Scientist: The target is a DUF1492 domain-containing protein, with this sequence: MTTKEYLGQISRLNRMINNKLTEIAQLKDMAASISAPQNGERVQTTPNFDKIGTKYAKIDEMERKIDGMVDELVDKKEKIIQQIDSMEDENTYNILFARYIEKKTFEVIATEMKYSWRQVVRLHGTALKQFEKKYGEVYLNQ

The starting binder is a nanobody: QVQLQESGGGLVQPGGSLRLSCAASGTLADIFTIGWYRQAPGKERELVASINIFGTTYYAESVEGRFTISRDNVKNTLYLQMNSLKPEDTAMYYCRDRRSGSWGQGTQVTVSS

Computed backbone of the complex, before any changes:
């Protein structure tokens, strides 16, 4: 993938994490809605599974699996952010951070950095080349 | 805005050690990435080390293995431990919020016999 596509993964990973966090919230709502039996429910003679206990165990298993998926997505996102943090050129760092982490437009970046829009576009191209020189081996052959 | 104040500089012999401090007026953990920079006479400021909110560190090649950045959120202070100091480490040292921090007065480190 290209350098721009690699850095653009931060936005995609954010959406995937948010989707998984929504799934966890839905599972917690399901667990909270499970009703206890009303009347002497603990007099059942079968020793296997309480239908309520089996349902709680299934929801808990699903939550743990989704938690693991979230951890993996967060780790991938943090790795890309750490690579941006390692850029020594201050213009490169600030442009990549503003563009790919803060998701700002070139117009907003130009105003904040006190450059013209055209200068920001040029500096962005230079920033991508510098990032590719340092980290291109991680993603260019994929 | 969190204000950062440098201290701990001084004169040290080659091979010696110094520990720089960076005290914050606000909550240090609110800064996404904090950097230590240095500027030698006649040279541009350069990033020496940084630490982000995840605790991940970066070191310039010239100081890797000799310098250690650390954060104490209880004392609200950032540290730069500088070991095996060389004459070329002589510079004014600054700590700064990397995204938006202004430059302070810095703290002078001088490595001389």
């Amino acid at each position: 993938m290209t350098t721009k596509e690699y850095l653009g993964q931060i936005s995609r990973l954010n959406r995937m994490i948010n989707n998984k966090l929504t799934e966890i919230a839905q599972l917690k709502d399901m667990a909270a809605s499970i009703s206890a039996p009303q009347n002497g429910e603990r007099v059942q003679t079968t020793p296997n599974f309480d239908k309520i206990g089996t349902k709680y165990a299934k929801i808990d298993e699903m939550e743990r699996k989704i938690d693991g998926m979230v951890d993996e997505l967060v780790d991938k996102k943090e790795k890309i952010i750490q690579q941006i943090d390692s850029m020594e050129d201050e213009n490169t760092y600030n442009i990549l951070f503003a563009r790919y982490i803060e998701k700002k437009t070139f117009e907003v970046i130009a105003t904040e950095m006190k450059y013209s829009w055209r200068q920001v576009v040029r500096l962005h191209g230079t920033a991508l080349k510098q990032f590719e020189k340092k980290y291109g081996e991680v993603y260019l052959n994929q | 805005q969190v204000q950062l104040q440098e201290s701990g500089g001084g004169l040290v012999q080659p091979g010696g050690s110094l520990r720089l401090s960076c005290a914050a007026s606000g909550t240090l953990a609110d800064i996404f990435t904090i950097g230590w920079y240095r500027q030698a006479p006649g040279k541009e400021r350069e990033l020496v080390a940084s630490i982000n909110i995840f605790g991940t560190t970066y070191y310039a090649e010239s100081v890797e293995g000799r310098f250690t950045i650390s954060r104490d959120n209880v004392k609200n202070t950032l540290y730069l431990q500088m070991n095996s100091l060389k004459p070329e480490d002589t510079a004014m040292y600054y700590c700064r919020d990397r995204r938006s921090g202004s430059w302070g007065q810095g703290t002078q480190v001088t490595v001389s016999s």

Where do they meet?

Colleague: On a mostly helical, acidic surface. Target Asp85, Glu90 and Glu102 offer negative charges, while Ile81, Tyr93 and Phe97 offer nonpolar surface. The binder's CDR2 loop covers target Glu78 to Glu88, CDR1 touches Ile81, Asp85 and Phe97, and CDR3 brings arginines to Glu90 and Glu102. Numbering is sequential along each chain, with no antibody scheme. All structures and binding effects here are computed, not measured.

Scientist: Is T33S with R99F tolerated without loss of affinity?

Colleague: No, predicted affinity falls sharply. In the reference, our best design so far, binder Thr33 in CDR1 hydrogen-bonds to target Asp85. Binder Arg99 in CDR3 lies against target Tyr93 and Phe97, bonds to Asn94 and forms a salt bridge with Glu102. The mutant cannot be placed reliably, and the two mutations' effects cannot be separated.

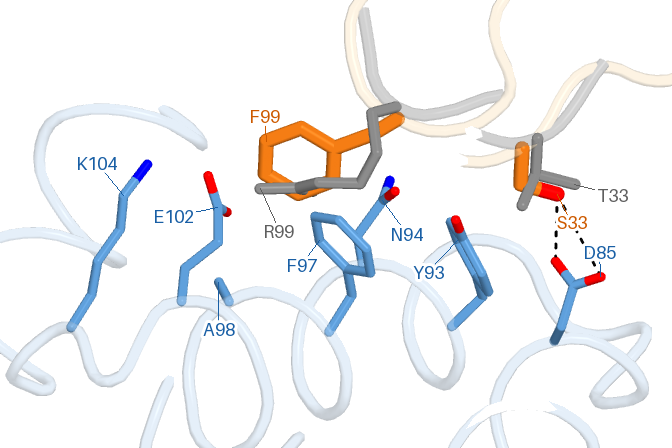
R99F and T33S near target Asp85, Phe97 and Glu102, with old side chains gray, new ones orange and target residues blue. The close-ups each come from a single predicted structure, whose polar contacts are dashed; the text follows the consensus of the predictions, so the two can differ.

Scientist: Is the R99H mutant going to bind worse?

Colleague: Yes, far worse in the prediction, with no dependable binding position. Histidine is shorter than arginine and mostly neutral, so it probably cannot both cover the target's aromatic rings and pair with Glu102.

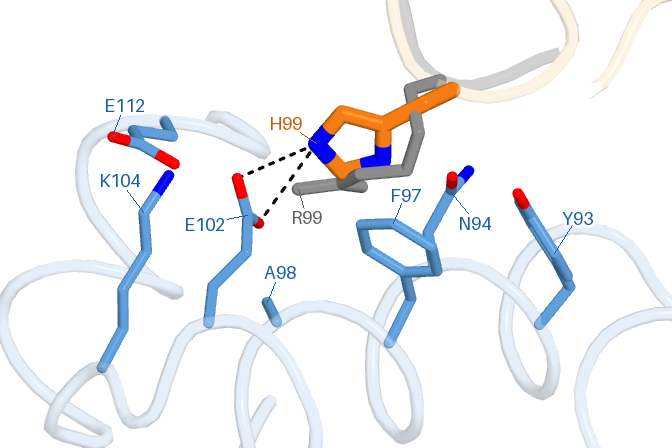
R99H beside target Tyr93, Asn94, Phe97 and Glu102.

Scientist: Does F54L with R99Q make a poorer binder than the reference?

Colleague: Yes, it is predicted to be much poorer. Binder Phe54 in CDR2 rests against target Glu78, and leucine offers less surface. Glutamine at 99 can hydrogen-bond but has no charge for target Glu102. Either loss could matter, and the mutant's contacts are uncertain.

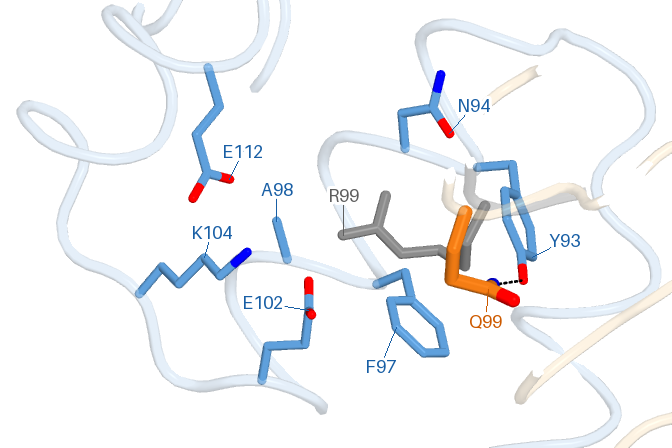
R99Q with target Asn94, Phe97 and Glu102.

Scientist: How would you rate T33H?

Colleague: Most likely very harmful to predicted binding. Threonine's hydroxyl bonds to target Asp85, whereas the histidine mutant finds no convincing fit. I suspect the ring is too bulky for the space by target Asp85 and Tyr93.

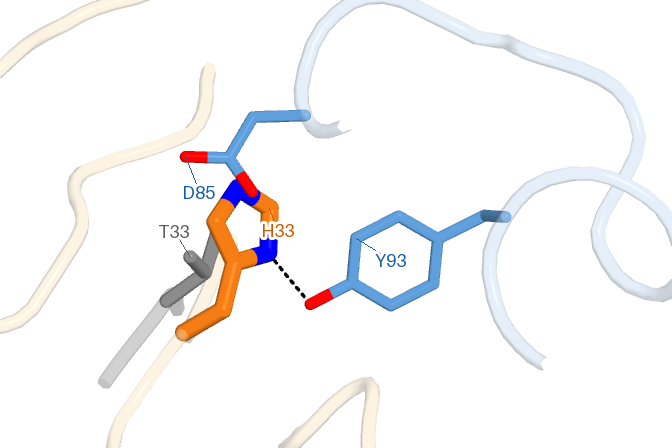
T33H next to target Asp85 and Tyr93.

Scientist: Would F32P with R98Y tighten or loosen the grip?

Colleague: The prediction is a much looser grip. Binder Phe32 in CDR1 touches target Ile81 and Phe97. Binder Arg98 in CDR3 bonds to the target backbone at Asp85 and Met87, pairs with Glu90 and leans on Tyr93. No trustworthy complex emerges for the mutant. Proline may distort the loop, and tyrosine cannot supply the salt bridge.

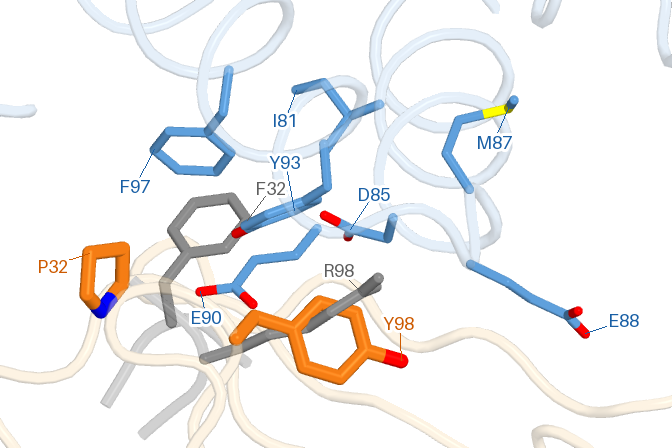
R98Y and F32P among target Ile81, Asp85, Glu90, Tyr93 and Phe97.

Scientist: Would a mutant with Y58N and R98D be preferred over the reference?

Colleague: No, the reference is expected to bind far better. Its Tyr58, in CDR2, lies against target Ser86 and Glu88 and hydrogen-bonds to the latter. Asparagine removes that ring, while aspartate at 98 would plausibly repel target Glu90, though the mutant's placement is unresolved. The starting design remains the reference.

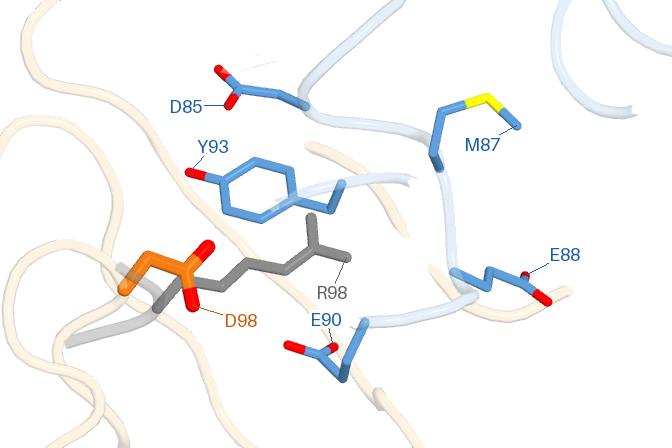
R98D, overlaid on the reference pose, near target Asp85, Glu88 and Glu90.

Scientist: Can the binder take F32H and S100L without losing affinity?

Colleague: Yes, and predicted affinity even improves greatly. Binder Ser100 in CDR3 has no steady contact, but leucine reaches target Asn94, Glu112 and Met113. Binder His32 keeps target Phe97 and gives up Ile81. Elsewhere, binder Arg99 gains a salt bridge to target Glu112, and binder Thr33 and the Arg98 backbone gain bonds to target Tyr93 and Asn94, respectively. Binder Tyr58 stops packing against target Glu88. Surface buried by leucine is a plausible cause of the gain, but neither mutation is tested alone. Both enter the reference.

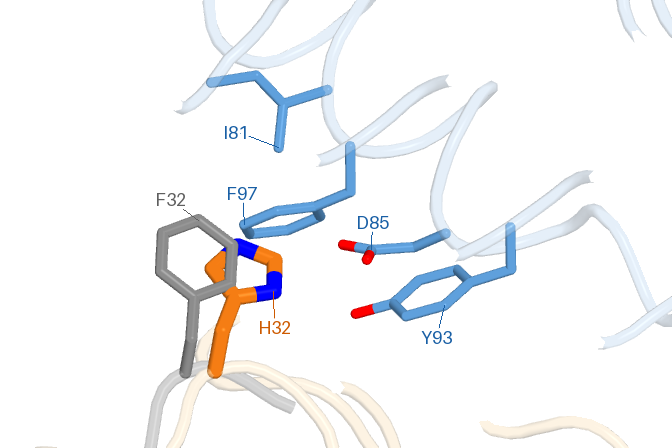
F32H beside target Ile81, Asp85, Tyr93 and Phe97.

Scientist: Will R98P with L100W bind worse?

Colleague: Yes, far worse, by prediction, and without a reliable pose. Proline removes both the charge that meets target Glu90 and the backbone NH, a possible partner for target Asn94. Tryptophan may also be too large for leucine's place by target Met113.

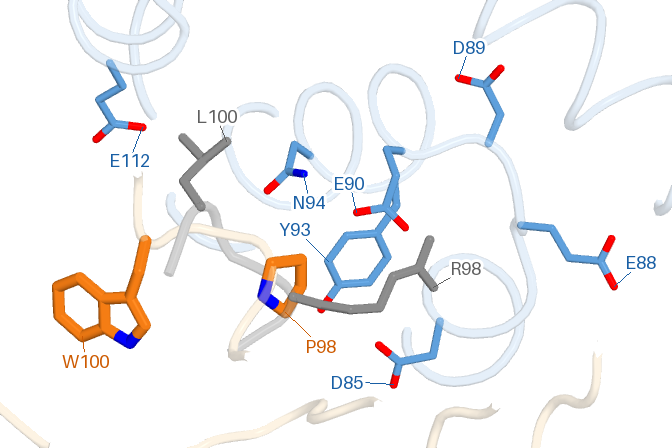
R98P and L100W, overlaid on the reference pose, near target Glu90, Tyr93, Asn94 and Glu112.

Scientist: Is the mutant with S50Y and R96K a poorer binder?

Colleague: No, it is predicted to be a better one. Binder Ser50 in CDR2 makes no lasting contact, whereas tyrosine lies against target Asp85 and Ser86 and bonds to their backbone. In CDR3, lysine loses the salt bridge from binder Arg96 to target Glu90. Binder Asn52 and Thr56 gain bonds to target Gln82, and binder Phe54 reaches target Ile81, although some contacts with target Tyr93 and Ser86 go. Tyrosine may fill a gap, but the result belongs to the pair, and both are carried forward.

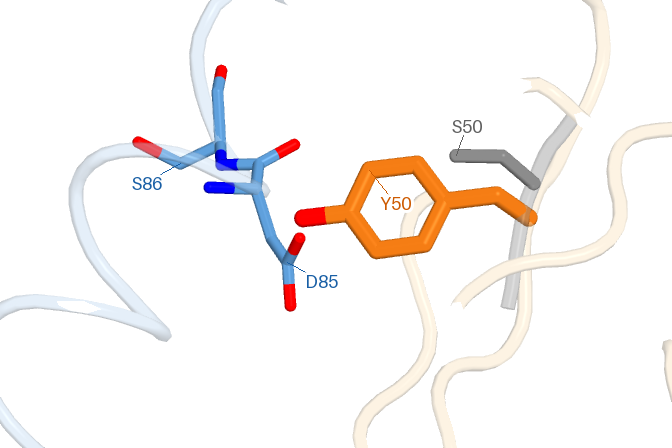
S50Y with target Asp85 and Ser86.

Scientist: How does L100I rate?

Colleague: Very harmful to computed binding, most likely. Binder Leu100 nestles against target Asn94, Glu112 and Met113, with its backbone bonded to Asn94. Isoleucine holds none of these steadily. The two are equal in size, so branching next to the backbone probably spoils the fit.

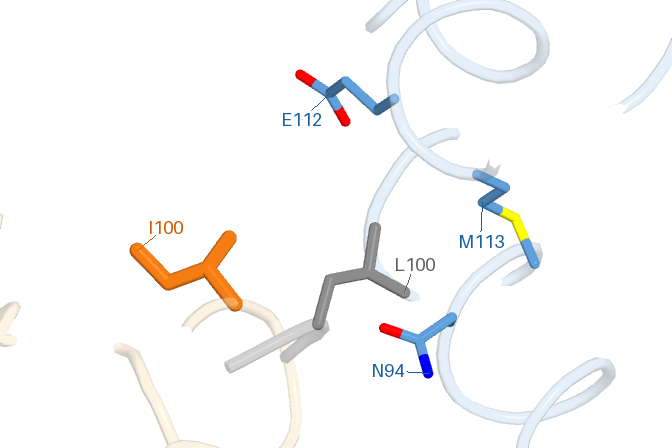
L100I near target Asn94, Glu112 and Met113.

Scientist: Would H32Y with T56S tighten or loosen the hold?

Colleague: Loosen it considerably, as modelled. Binder His32 now bonds to target Asp85; tyrosine loses that bond, keeps Phe97 and adds Ile81. At binder position 56 in CDR2, serine preserves threonine's bond to target Gln82. Binder Tyr37, Tyr50 and Phe54 each lose some packing, which suggests the pair shifts the wider interface.

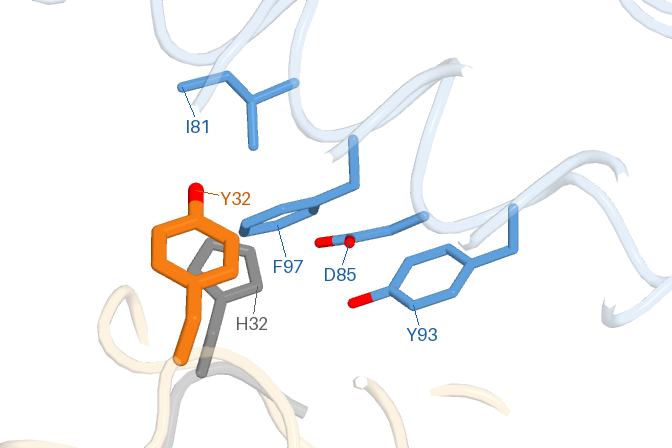
H32Y among target Ile81, Asp85, Tyr93 and Phe97.

Scientist: Would you prefer F54Y with L100F to the reference?

Colleague: No, the reference has much better predicted binding. Binder Tyr54 touches target Glu78, Ile81 and Gln82 just as phenylalanine does. Binder Phe100, however, keeps only target Glu112, losing Asn94 and Met113, and the binder's Arg98 backbone also lets go of Asn94. That points toward a poor fit at 100, without clearing F54Y.

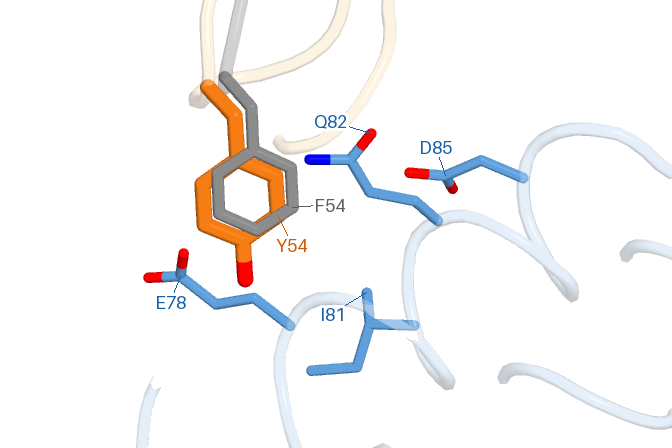
F54Y beside target Glu78, Ile81 and Gln82.

Scientist: Is R99L tolerated without loss of affinity?

Colleague: No, the predicted loss is large. Leucine lies against target Tyr93 and Phe97, but gives up arginine's bond to target Asn94 and salt bridges to Glu102 and Glu112. Those polar contacts apparently outweigh any repulsion from nearby target Lys104, consistent with the other replacements here.

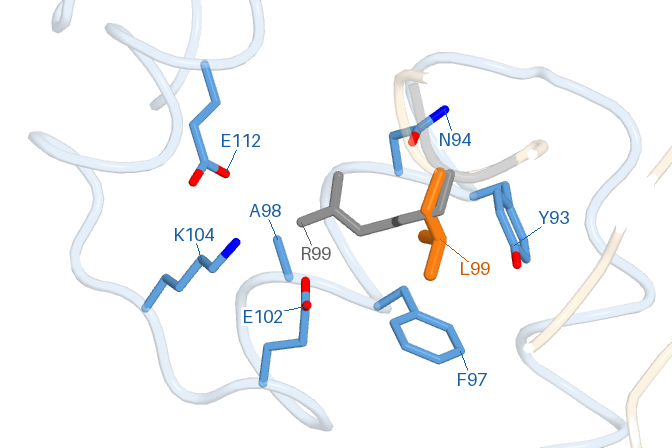
R99L with target Tyr93, Phe97, Glu102, Lys104 and Glu112.

Scientist: Is the T33N mutant going to bind worse?

Colleague: No, it is expected to bind better. Binder Thr33 bonds to target Asp85; asparagine bonds to that residue's backbone and also touches target Tyr93. Binder Tyr50 gives up its own bond to the Asp85 backbone. The amide seems to add useful reach without histidine's bulk. T33N joins the reference.

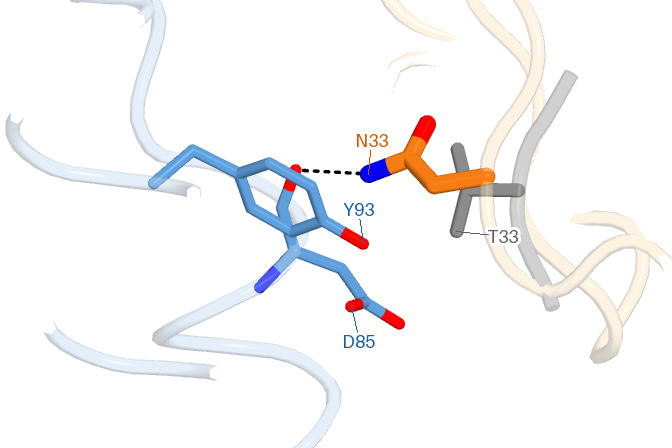
T33N next to target Asp85 and Tyr93.

Scientist: Does Y58L make a poorer binder than that reference?

Colleague: Yes, a far poorer one in the prediction. Binder Tyr58 now bonds to the backbone of target Gln82 and rests on Ser86. With leucine, no credible docking emerges. Both ring and hydroxyl disappear, so either could be what matters.

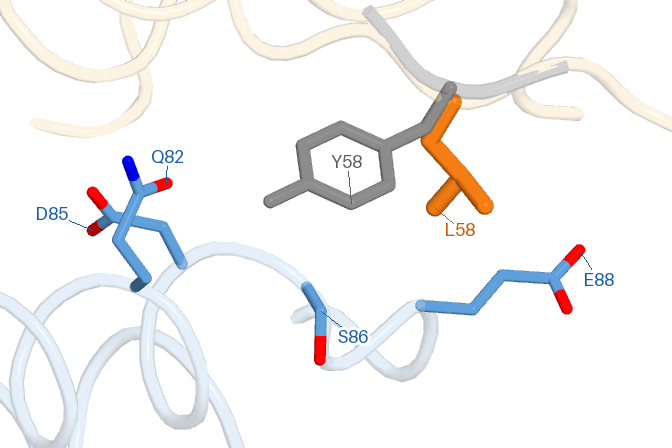
Y58L, overlaid on the reference pose, near target Gln82, Ser86 and Glu88.

Scientist: How would you rate H32Y alone?

Colleague: Most likely very harmful, going by predicted binding. Tyrosine keeps histidine's bond to target Asp85 and contact with Phe97, and even adds packing against Asp85, so its own contacts don't explain the drop. But binder Asn33 loses target Asp85 and Tyr93, and binder Asn52 loses its bond to target Gln82. The larger ring may displace its neighbors.

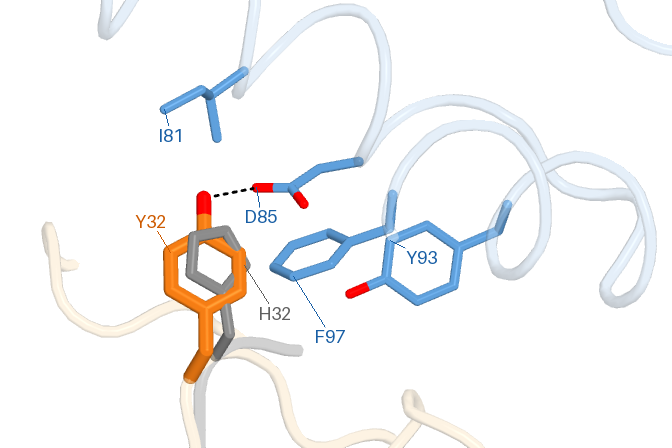
H32Y with target Asp85, Tyr93 and Phe97.

Scientist: Would R98K tighten or loosen the grip?

Colleague: It is predicted to loosen it greatly. Lysine keeps the bonds to the target backbone at Asp85 and Met87, and still touches Tyr93. It loses the bonds to target Glu88 and Asn94 and the salt bridge with Glu90, and the binder's framework Tyr37 loses Glu90 too. Charge alone seems insufficient: arginine's broad guanidinium group can serve more partners at once.

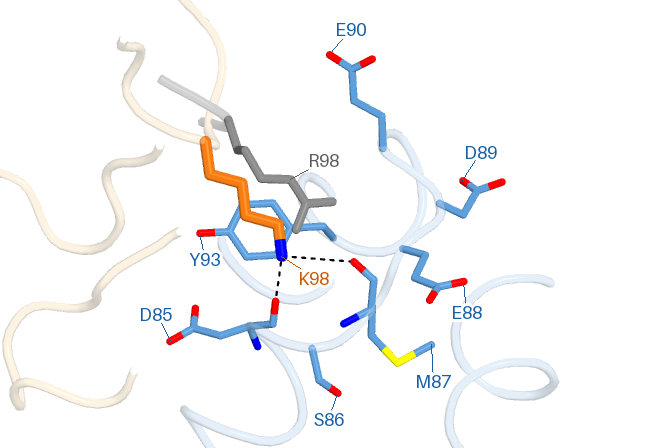
R98K among target Asp85, Met87, Glu88, Glu90 and Tyr93.

Scientist: Would Y58M with R98Y be preferred for engaging the target?

Colleague: No, the reference is computed to bind far better. Methionine lacks the hydroxyl for the backbone of target Gln82, and tyrosine at 98 lacks the charge for target Glu90. The mutant's position is too uncertain to divide the blame, and neither mutation is kept.

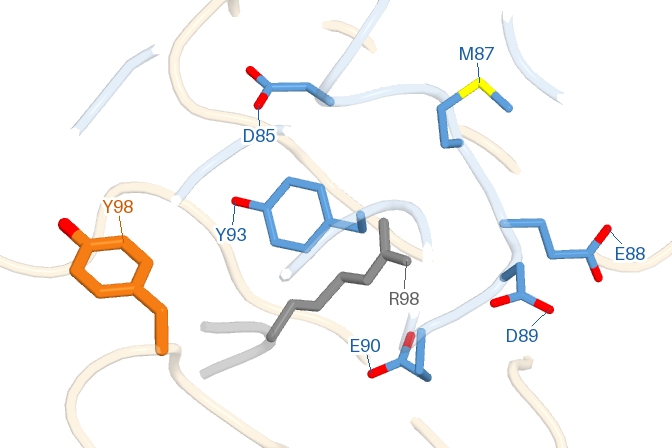
R98Y, overlaid on the reference pose, near target Asp85, Met87, Glu90 and Tyr93.

Scientist: Which design is best overall?

Colleague: The one carrying F32H, T33N, S50Y, R96K and S100L. It has a confidently modelled interface and is predicted to bind far better than the start: QVQLQESGGGLVQPGGSLRLSCAASGTLADIHNIGWYRQAPGKERELVAYINIFGTTYYAESVEGRFTISRDNVKNTLYLQMNSLKPEDTAMYYCKDRRLGSWGQGTQVTVSS

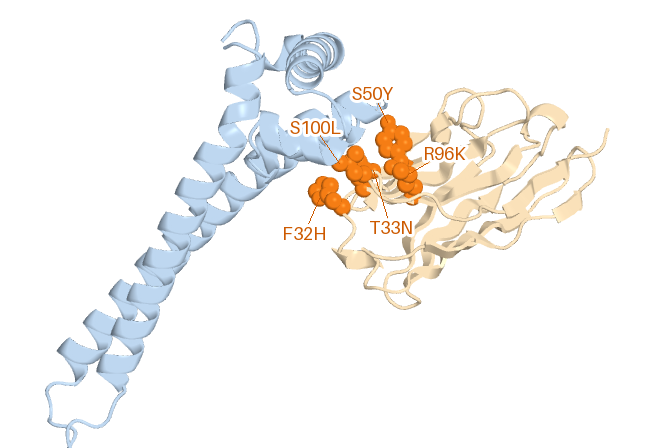
The final complex, with the target pale blue, the binder pale orange and side chains that differ from the start as orange spheres.

Scientist: So what does this target want from a binder?

Colleague: The predictions favor arginine at binder 98, for target Glu90 and the neighboring backbone, and at binder 99, for target Asn94, Glu102 and Glu112. Beside them, they favor leucine at 100, against target Met113. In CDR1 they prefer modest polar side chains, His32 and Asn33, around target Asp85. In CDR2, the aromatic Tyr50, Phe54 and Tyr58 cover the target helix from Glu78 to Ser86, while binder Asn52 and Thr56 bond to target Gln82. The case for Tyr50 rests on a paired mutation, which also suggests that the salt bridge from binder 96 is dispensable.

They disfavor replacing binder Arg98 or Arg99, putting tyrosine at 32 or histidine at 33, and removing Tyr58. Even conservative swaps such as R98K and L100I are predicted to be costly, so shape appears to matter here alongside charge and hydrophobicity.